The target was a bacterial NadR/Ttd14 AAA domain-containing protein.

Target sequence: MAGNLKVGVVGACGTGKSELVTRLKKRGIDAHHIAQEHSYTPHMWQIVTNPDILIYLKVSFNVSLERKNFNLTFDEFNEQLQRLRHAEAHADLIINTDSLTPDEVFEDVMTSLLEI

Starting nanobody, numbered sequentially along the chain: QVQLQESGGGLVQAGGSLRLSCAASGRTFSRYSIGWFRQAPGKEREFVAAVNSSGSSTYNADSVKGRFTISRDNAKNTVSLQMNSLKPEDTAVYYCAAGDDLIMKPETVLYWGQGTQVTVSS

Folding the sequences together gives this model.
Amino acid sequence: MAGNLKVGVVGACGTGKSELVTRLKKRGIDAHHIAQEHSYTPHMWQIVTNPDILIYLKVSFNVSLERKNFNLTFDEFNEQLQRLRHAEAHADLIINTDSLTPDEVFEDVMTSLLEI
Amino acid sequence: QVQLQESGGGLVQAGGSLRLSCAASGRTFSRYSIGWFRQAPGKEREFVAAVNSSGSSTYNADSVKGRFTISRDNAKNTVSLQMNSLKPEDTAVYYCAAGDDLIMKPETVLYWGQGTQVTVSS
Repeated sequence: MAGNLKVGVVGACGTGKSELVTRLKKRGIDAHHIAQEHSYTPHMWQIVTNPDILIYLKVSFNVSLERKNFNLTFDEFNEQLQRLRHAEAHADLIINTDSLTPDEVFEDVMTSLLEI
Repeated sequence: QVQLQESGGGLVQAGGSLRLSCAASGRTFSRYSIGWFRQAPGKEREFVAAVNSSGSSTYNADSVKGRFTISRDNAKNTVSLQMNSLKPEDTAVYYCAAGDDLIMKPETVLYWGQGTQVTVSS
């Protein structure tokens, strides 16, 4: 049952990780926002959380800039992606958020978790 | 009214790569989630990977995470499975499958392809 699963959420800046986790928690899901994009330890997500289901949120550079209005350079964005490579390779569910609203991301994740 | 045709199977040495494709005819391919299942001799058909109808979300089996990547091109009505770091254990008939949901089970699949053989030699 989805309610018994520990869910970890990773992704680069601008993917809406915190908002997704907040919404999942309101539905009673044991969800954790993991700041893997800021870690020099490639597998930090396993050490800190070790989730049953790992969700990886993708975003393109240009969409990330539009959403967060960060002063993030392309090189800094690529460094975040490098820090995320281990998590991406181990993710159960990968969602490209470029064309999705936060509501759509949440609904897609909820649908998938209930079916797992 | 949806017909799925797999291609790209064959013989490859361990450590090698193959790219499978699934093409649809008939109804609009973009309506469905598309996945891959595989069946080795004497074993049940097992889930490999799936991508939702828009292509935004993918779901991967534990046995293939980090090695296989599924993607779709709705303009061309195709789904591809890039298989890297192949192992003899990946030897199976690979079936393209269409369904309503990203998380697919054999009993919820609406349309099956005919299968393509992948053989990984040591």

All structures and effects on binding described here were computed, not measured.

The first candidate carried S56I, in CDR2 of the binder, where the serine formed a backbone-to-backbone hydrogen bond with target N96. Computed binding went down relative to the starting design. The model could not place the variant with confidence. Isoleucine retains the backbone groups needed for that bond, so the likelier cause was the side chain, which was larger and had no hydroxyl.

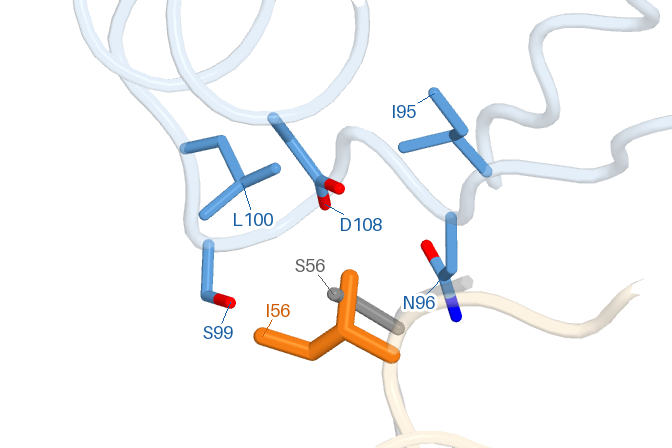
S56I near target I95, N96, S99, L100 and D108, with the old side chain in gray, the new one in orange and target residues in blue. Dashes in these pictures mark polar contacts in a single prediction; only those that persist from model to model count as bonds in the text.

S56D put an acidic residue at the same backbone contact with target N96. This candidate ranked far lower than the starting design in the prediction, and its position on the target was uncertain. A carboxylate here would lie in the vicinity of target D108, so charge repulsion may have contributed.

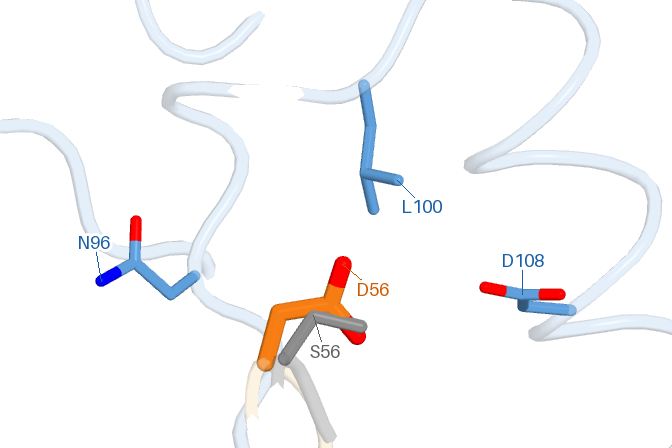
S56D laid onto the earlier design's pose, with target N96, L100 and D108.

In CDR3, K105R exchanged one basic residue for another at a position that only grazed target E115. The edit was predicted to impair binding severely. No reliable arrangement of the complex emerged. Since the charge was preserved, the broader guanidinium group may have fitted poorly, although so faint an original contact did little to explain the loss.

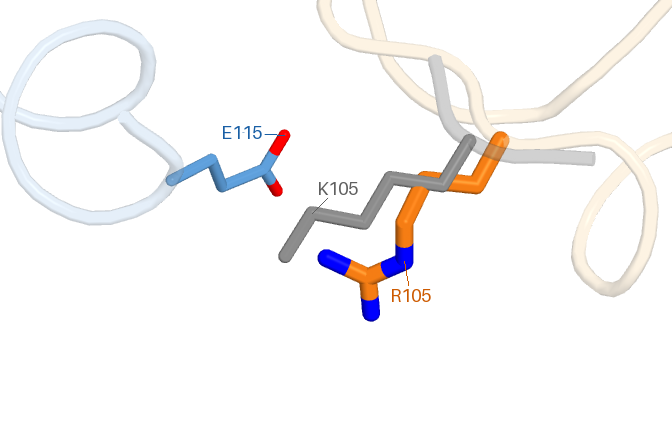
K105R beside target E115.

L102V shortened a CDR3 leucine that lightly touched target L93, S112 and E115. The candidate came out far behind in the prediction, with no dependable binding mode. Valine is shorter and branches closer to the backbone, so it may have lost the leucine's reach or altered the shape of the loop.

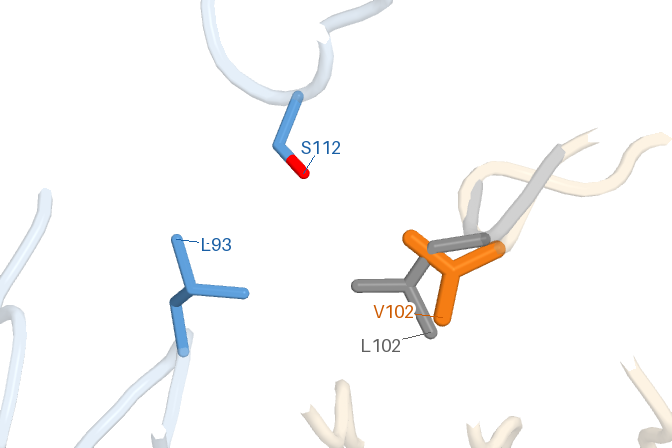
L102V laid onto the earlier design's pose, with target L93 and S112.

The next candidate, N52H, changed a CDR2 asparagine in marginal contact with target D108. Computed binding fell sharply, and the model no longer settled on a placement. The imidazole ring may have been too bulky for the site, or the asparagine may have supported the conformation of CDR2.

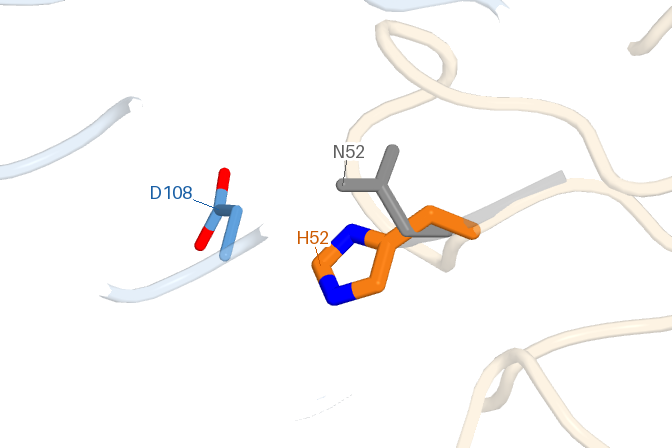
N52H beside target D108.

Y59L replaced the CDR2 tyrosine that rested against target D92 and I116. It was predicted to destabilize the complex greatly. The resulting geometry was too uncertain for contacts to be assigned. Leucine is hydrophobic but lacks both the flat ring and the hydroxyl, and it probably could not cover the same partly polar surface.

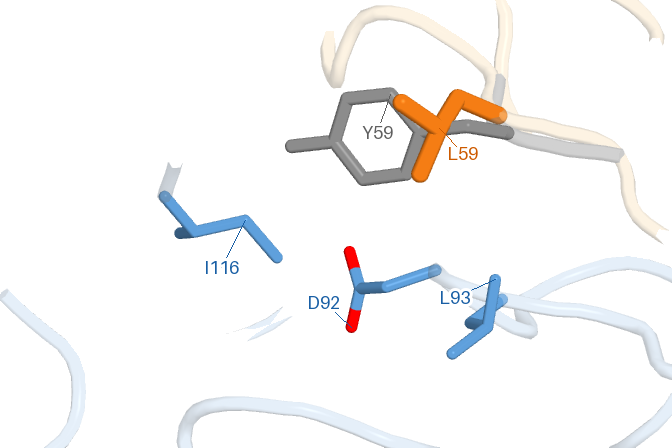
Y59L with target D92, L93 and I116.

S56G removed the side chain from the binder residue whose backbone paired with target N96. The candidate ranked lower in the prediction and could not be docked convincingly. Glycine may have left this stretch too flexible. As isoleucine and aspartate had also fared poorly, the position appeared to favor a small, neutral hydroxyl side chain.

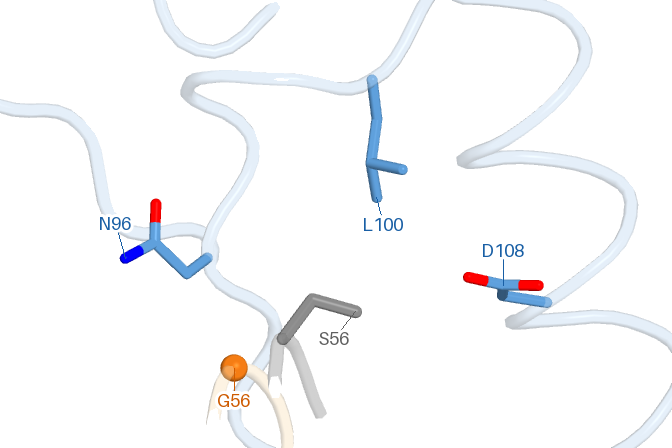
S56G with target N96, L100 and D108.

I103H altered the CDR3 isoleucine that nestled against target S112, E115 and I116. Computed binding went down steeply, and no trustworthy pose remained. A flat, polar ring was probably a poor substitute for an aliphatic side chain lying against target I116 and the nonpolar portions of its neighbors. The starting nanobody was still the best design so far.

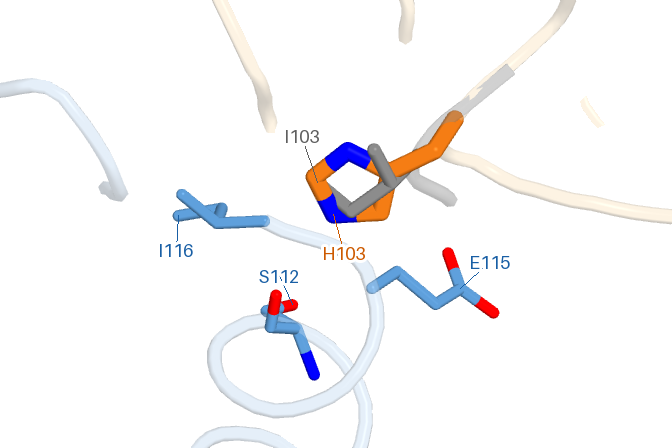
I103H with target S112, E115 and I116.

D100R reversed the charge of a CDR3 residue that had no persistent contact with the target. The edit was predicted to improve binding and was carried forward. The arginine made no lasting contact either, so the contacts did not explain the gain. One possibility was a longer-range electrostatic benefit, since the target surface facing the binder included the acidic D92, D108 and E115.

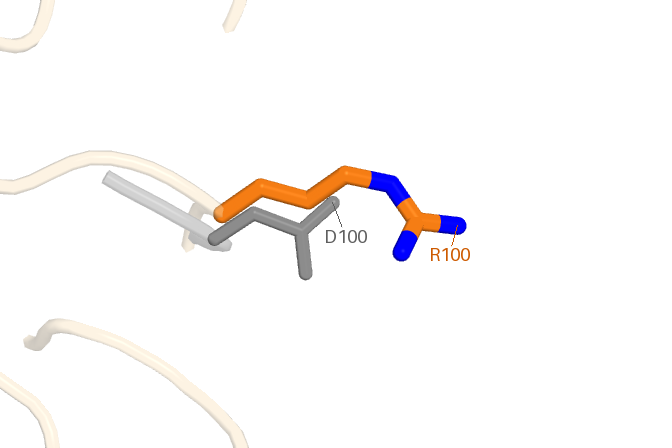
D100R, with no target residue close enough to be drawn.

On this background, D101S changed the adjacent CDR3 aspartate, which lay against target E115 and brought the two negative charges close together. The candidate came out far ahead in the prediction and became the best design so far, now carrying D100R+D101S. The serine formed a hydrogen bond to target E115. The large gain most likely arose because a single edit both removed a repulsion and supplied a donor for the same carboxylate.

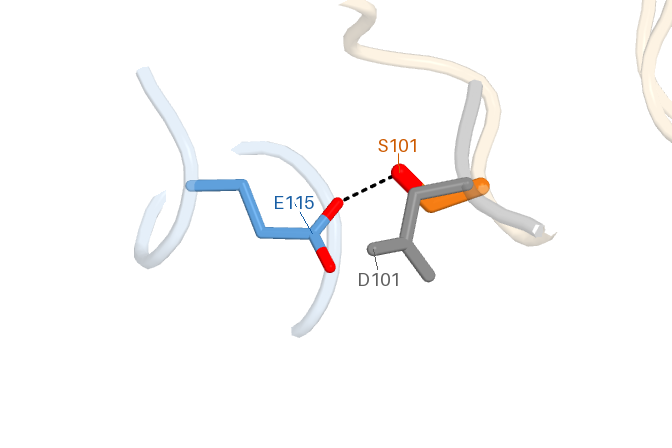
D101S beside target E115.

The following candidate added S56I+S57N+I103Q. In the binder, S56 had paired with the backbone of target N96, S57 had brushed target I94, I95 and D108, and I103 had packed against target S112, E115 and I116. The combination ranked far lower in the prediction than the best design so far, and its binding mode was unresolved. The loss could not be apportioned, although S56I had been unfavorable alone and glutamine, like histidine earlier, made position 103 polar.

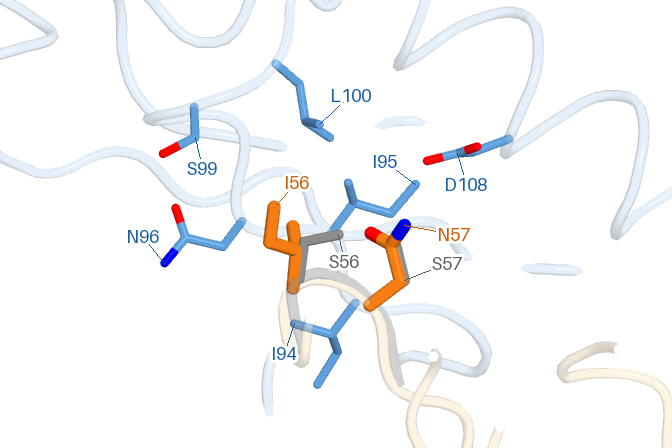
S56I+S57N laid onto the earlier design's pose, with target I94, I95, N96, S99, L100 and D108.

M104L exchanged a CDR3 methionine that made no consistent contact with the target. Computed binding was essentially unchanged, and the edit was not kept. The leucine likewise had no stable partner on the target, though neighboring binder K105 gained a hydrogen bond to the backbone of target E115. The position seemed to tolerate a similar hydrophobic residue, and the added bond brought no evident advantage.

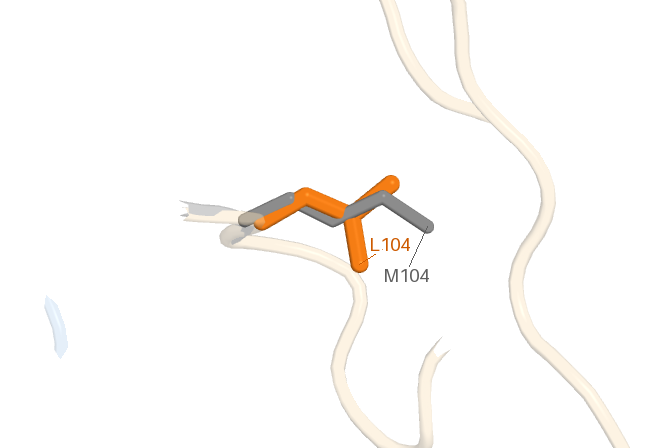
M104L, with no target residue close enough to be drawn.

S56F+S57A+L102S again changed both CDR2 and CDR3. It affected the binder residue paired with target N96, its neighbor at the edge of target I94, I95 and D108, and the leucine that now just reached target L93 and S112. The candidate was predicted to destabilize the complex substantially, and the model found no firm orientation for it. A bulky ring at position 56 and a shorter side chain at position 102 both echoed earlier losses, but no edit could be singled out.

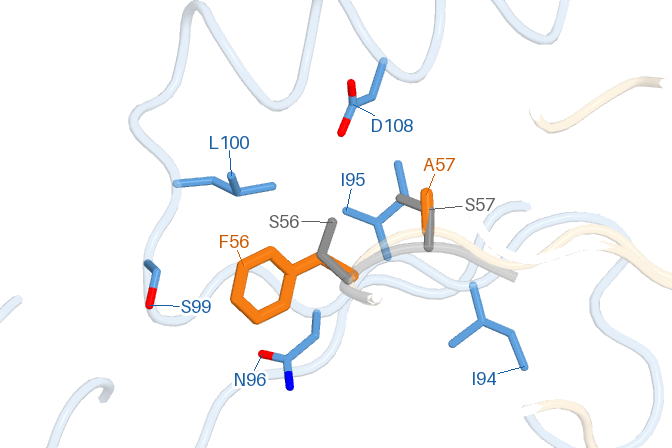
S56F+S57A with target I94, I95, N96, S99, L100 and D108.

S56G was then tested on the D100R+D101S background, where the serine still shared a backbone hydrogen bond with target N96. Computed binding dropped far below that of the best design so far. Once more the placement was doubtful. The changes in CDR3 apparently could not compensate for the loss of the side chain, consistent with a need for an ordered backbone in CDR2.

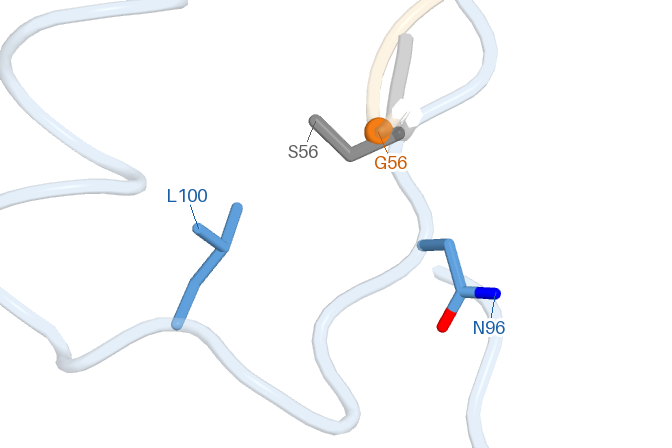
S56G with target N96 and L100.

Another candidate combined F29D+S56T+M104L. Binder F29, in CDR1, and M104 had no regular contact with the target, while S56 held the backbone bond to target N96. The candidate ranked higher in the prediction and became the best design so far, with all three edits retained. T56 preserved the bond, D29 and L104 formed no persistent contacts, and binder K105 again bonded to the backbone of target E115.

That new bond had already appeared with M104L alone, without a computed gain, so it did not readily account for the improvement, and neither F29D nor S56T was tested alone. Threonine was at least tolerated. It branches like isoleucine but is smaller and keeps the hydroxyl of serine, which agreed with the preference inferred for position 56.

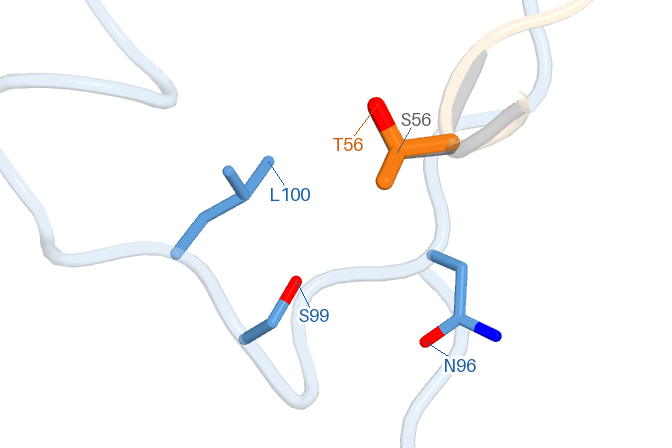
S56T with target N96, S99 and L100.

S57P introduced proline at the CDR2 serine that made glancing contact with target I94, I95 and D108. The edit was predicted to impair binding heavily and was not retained. The model gave no credible structure for the complex. Position 57 lies between binder T56 and T58, whose backbones paired with target N96 and I94. Proline lacks an amide hydrogen and restricts backbone angles, so it probably distorted this strand-like pairing.

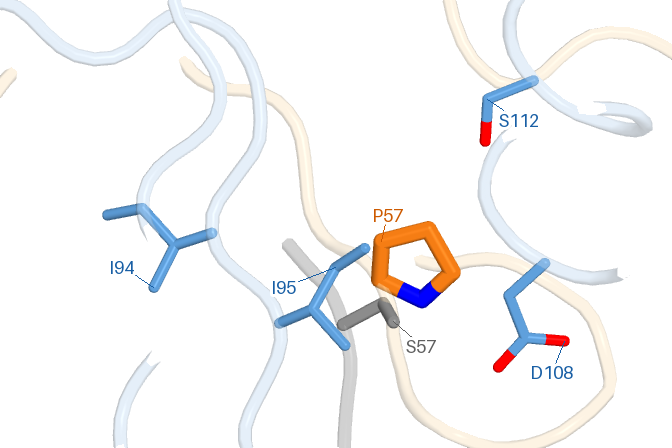
S57P with target I94, I95, D108 and S112.

The best design overall carried F29D+S56T+D100R+D101S+M104L. It came out far ahead of the starting nanobody in the prediction, and its interface was modelled with confidence.

Final sequence: QVQLQESGGGLVQAGGSLRLSCAASGRTDSRYSIGWFRQAPGKEREFVAAVNSSGTSTYNADSVKGRFTISRDNAKNTVSLQMNSLKPEDTAVYYCAAGRSLILKPETVLYWGQGTQVTVSS

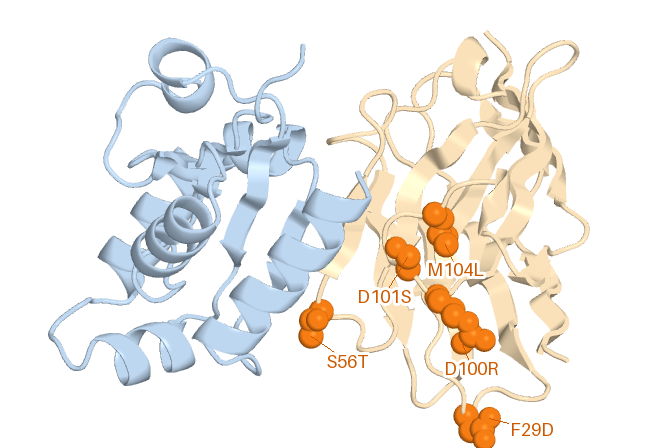
The whole final complex, with the target in pale blue, the binder in pale orange and the side chains that differ from the start as orange spheres.

Taken together, the predictions favored a binder that ran alongside the target's L93 to N96 strand and the loop preceding it. Binder T56, T58, N60 and G66 formed backbone hydrogen bonds with target N96, I94, D92 and A89, respectively. Side chains mattered even along this backbone pairing: position 56 suited serine or threonine, and position 59 favored tyrosine over leucine against target D92 and I116. Framework K65 supplied a positive charge for a salt bridge with target D92, packed against H90, A91 and D92, and bonded to the backbone of H90. Binder D62 remained close to the like charge of target D92, and no candidate tested whether relieving this would help.

At the target's C-terminal end, the predictions favored a small, neutral hydrogen-bond donor at binder position 101 facing target E115, and an aliphatic isoleucine at position 103 against target S112, E115 and I116. Arginine was preferred to aspartate at position 100 despite making no steady contact. The lightly contacting binder residues N52, L102 and K105 were best left as they were, since even modest substitutions caused large computed losses. The predictions argued against an acidic side chain beside target E115, glycine or a bulky or acidic residue at position 56, proline at position 57, and a polar replacement for I103.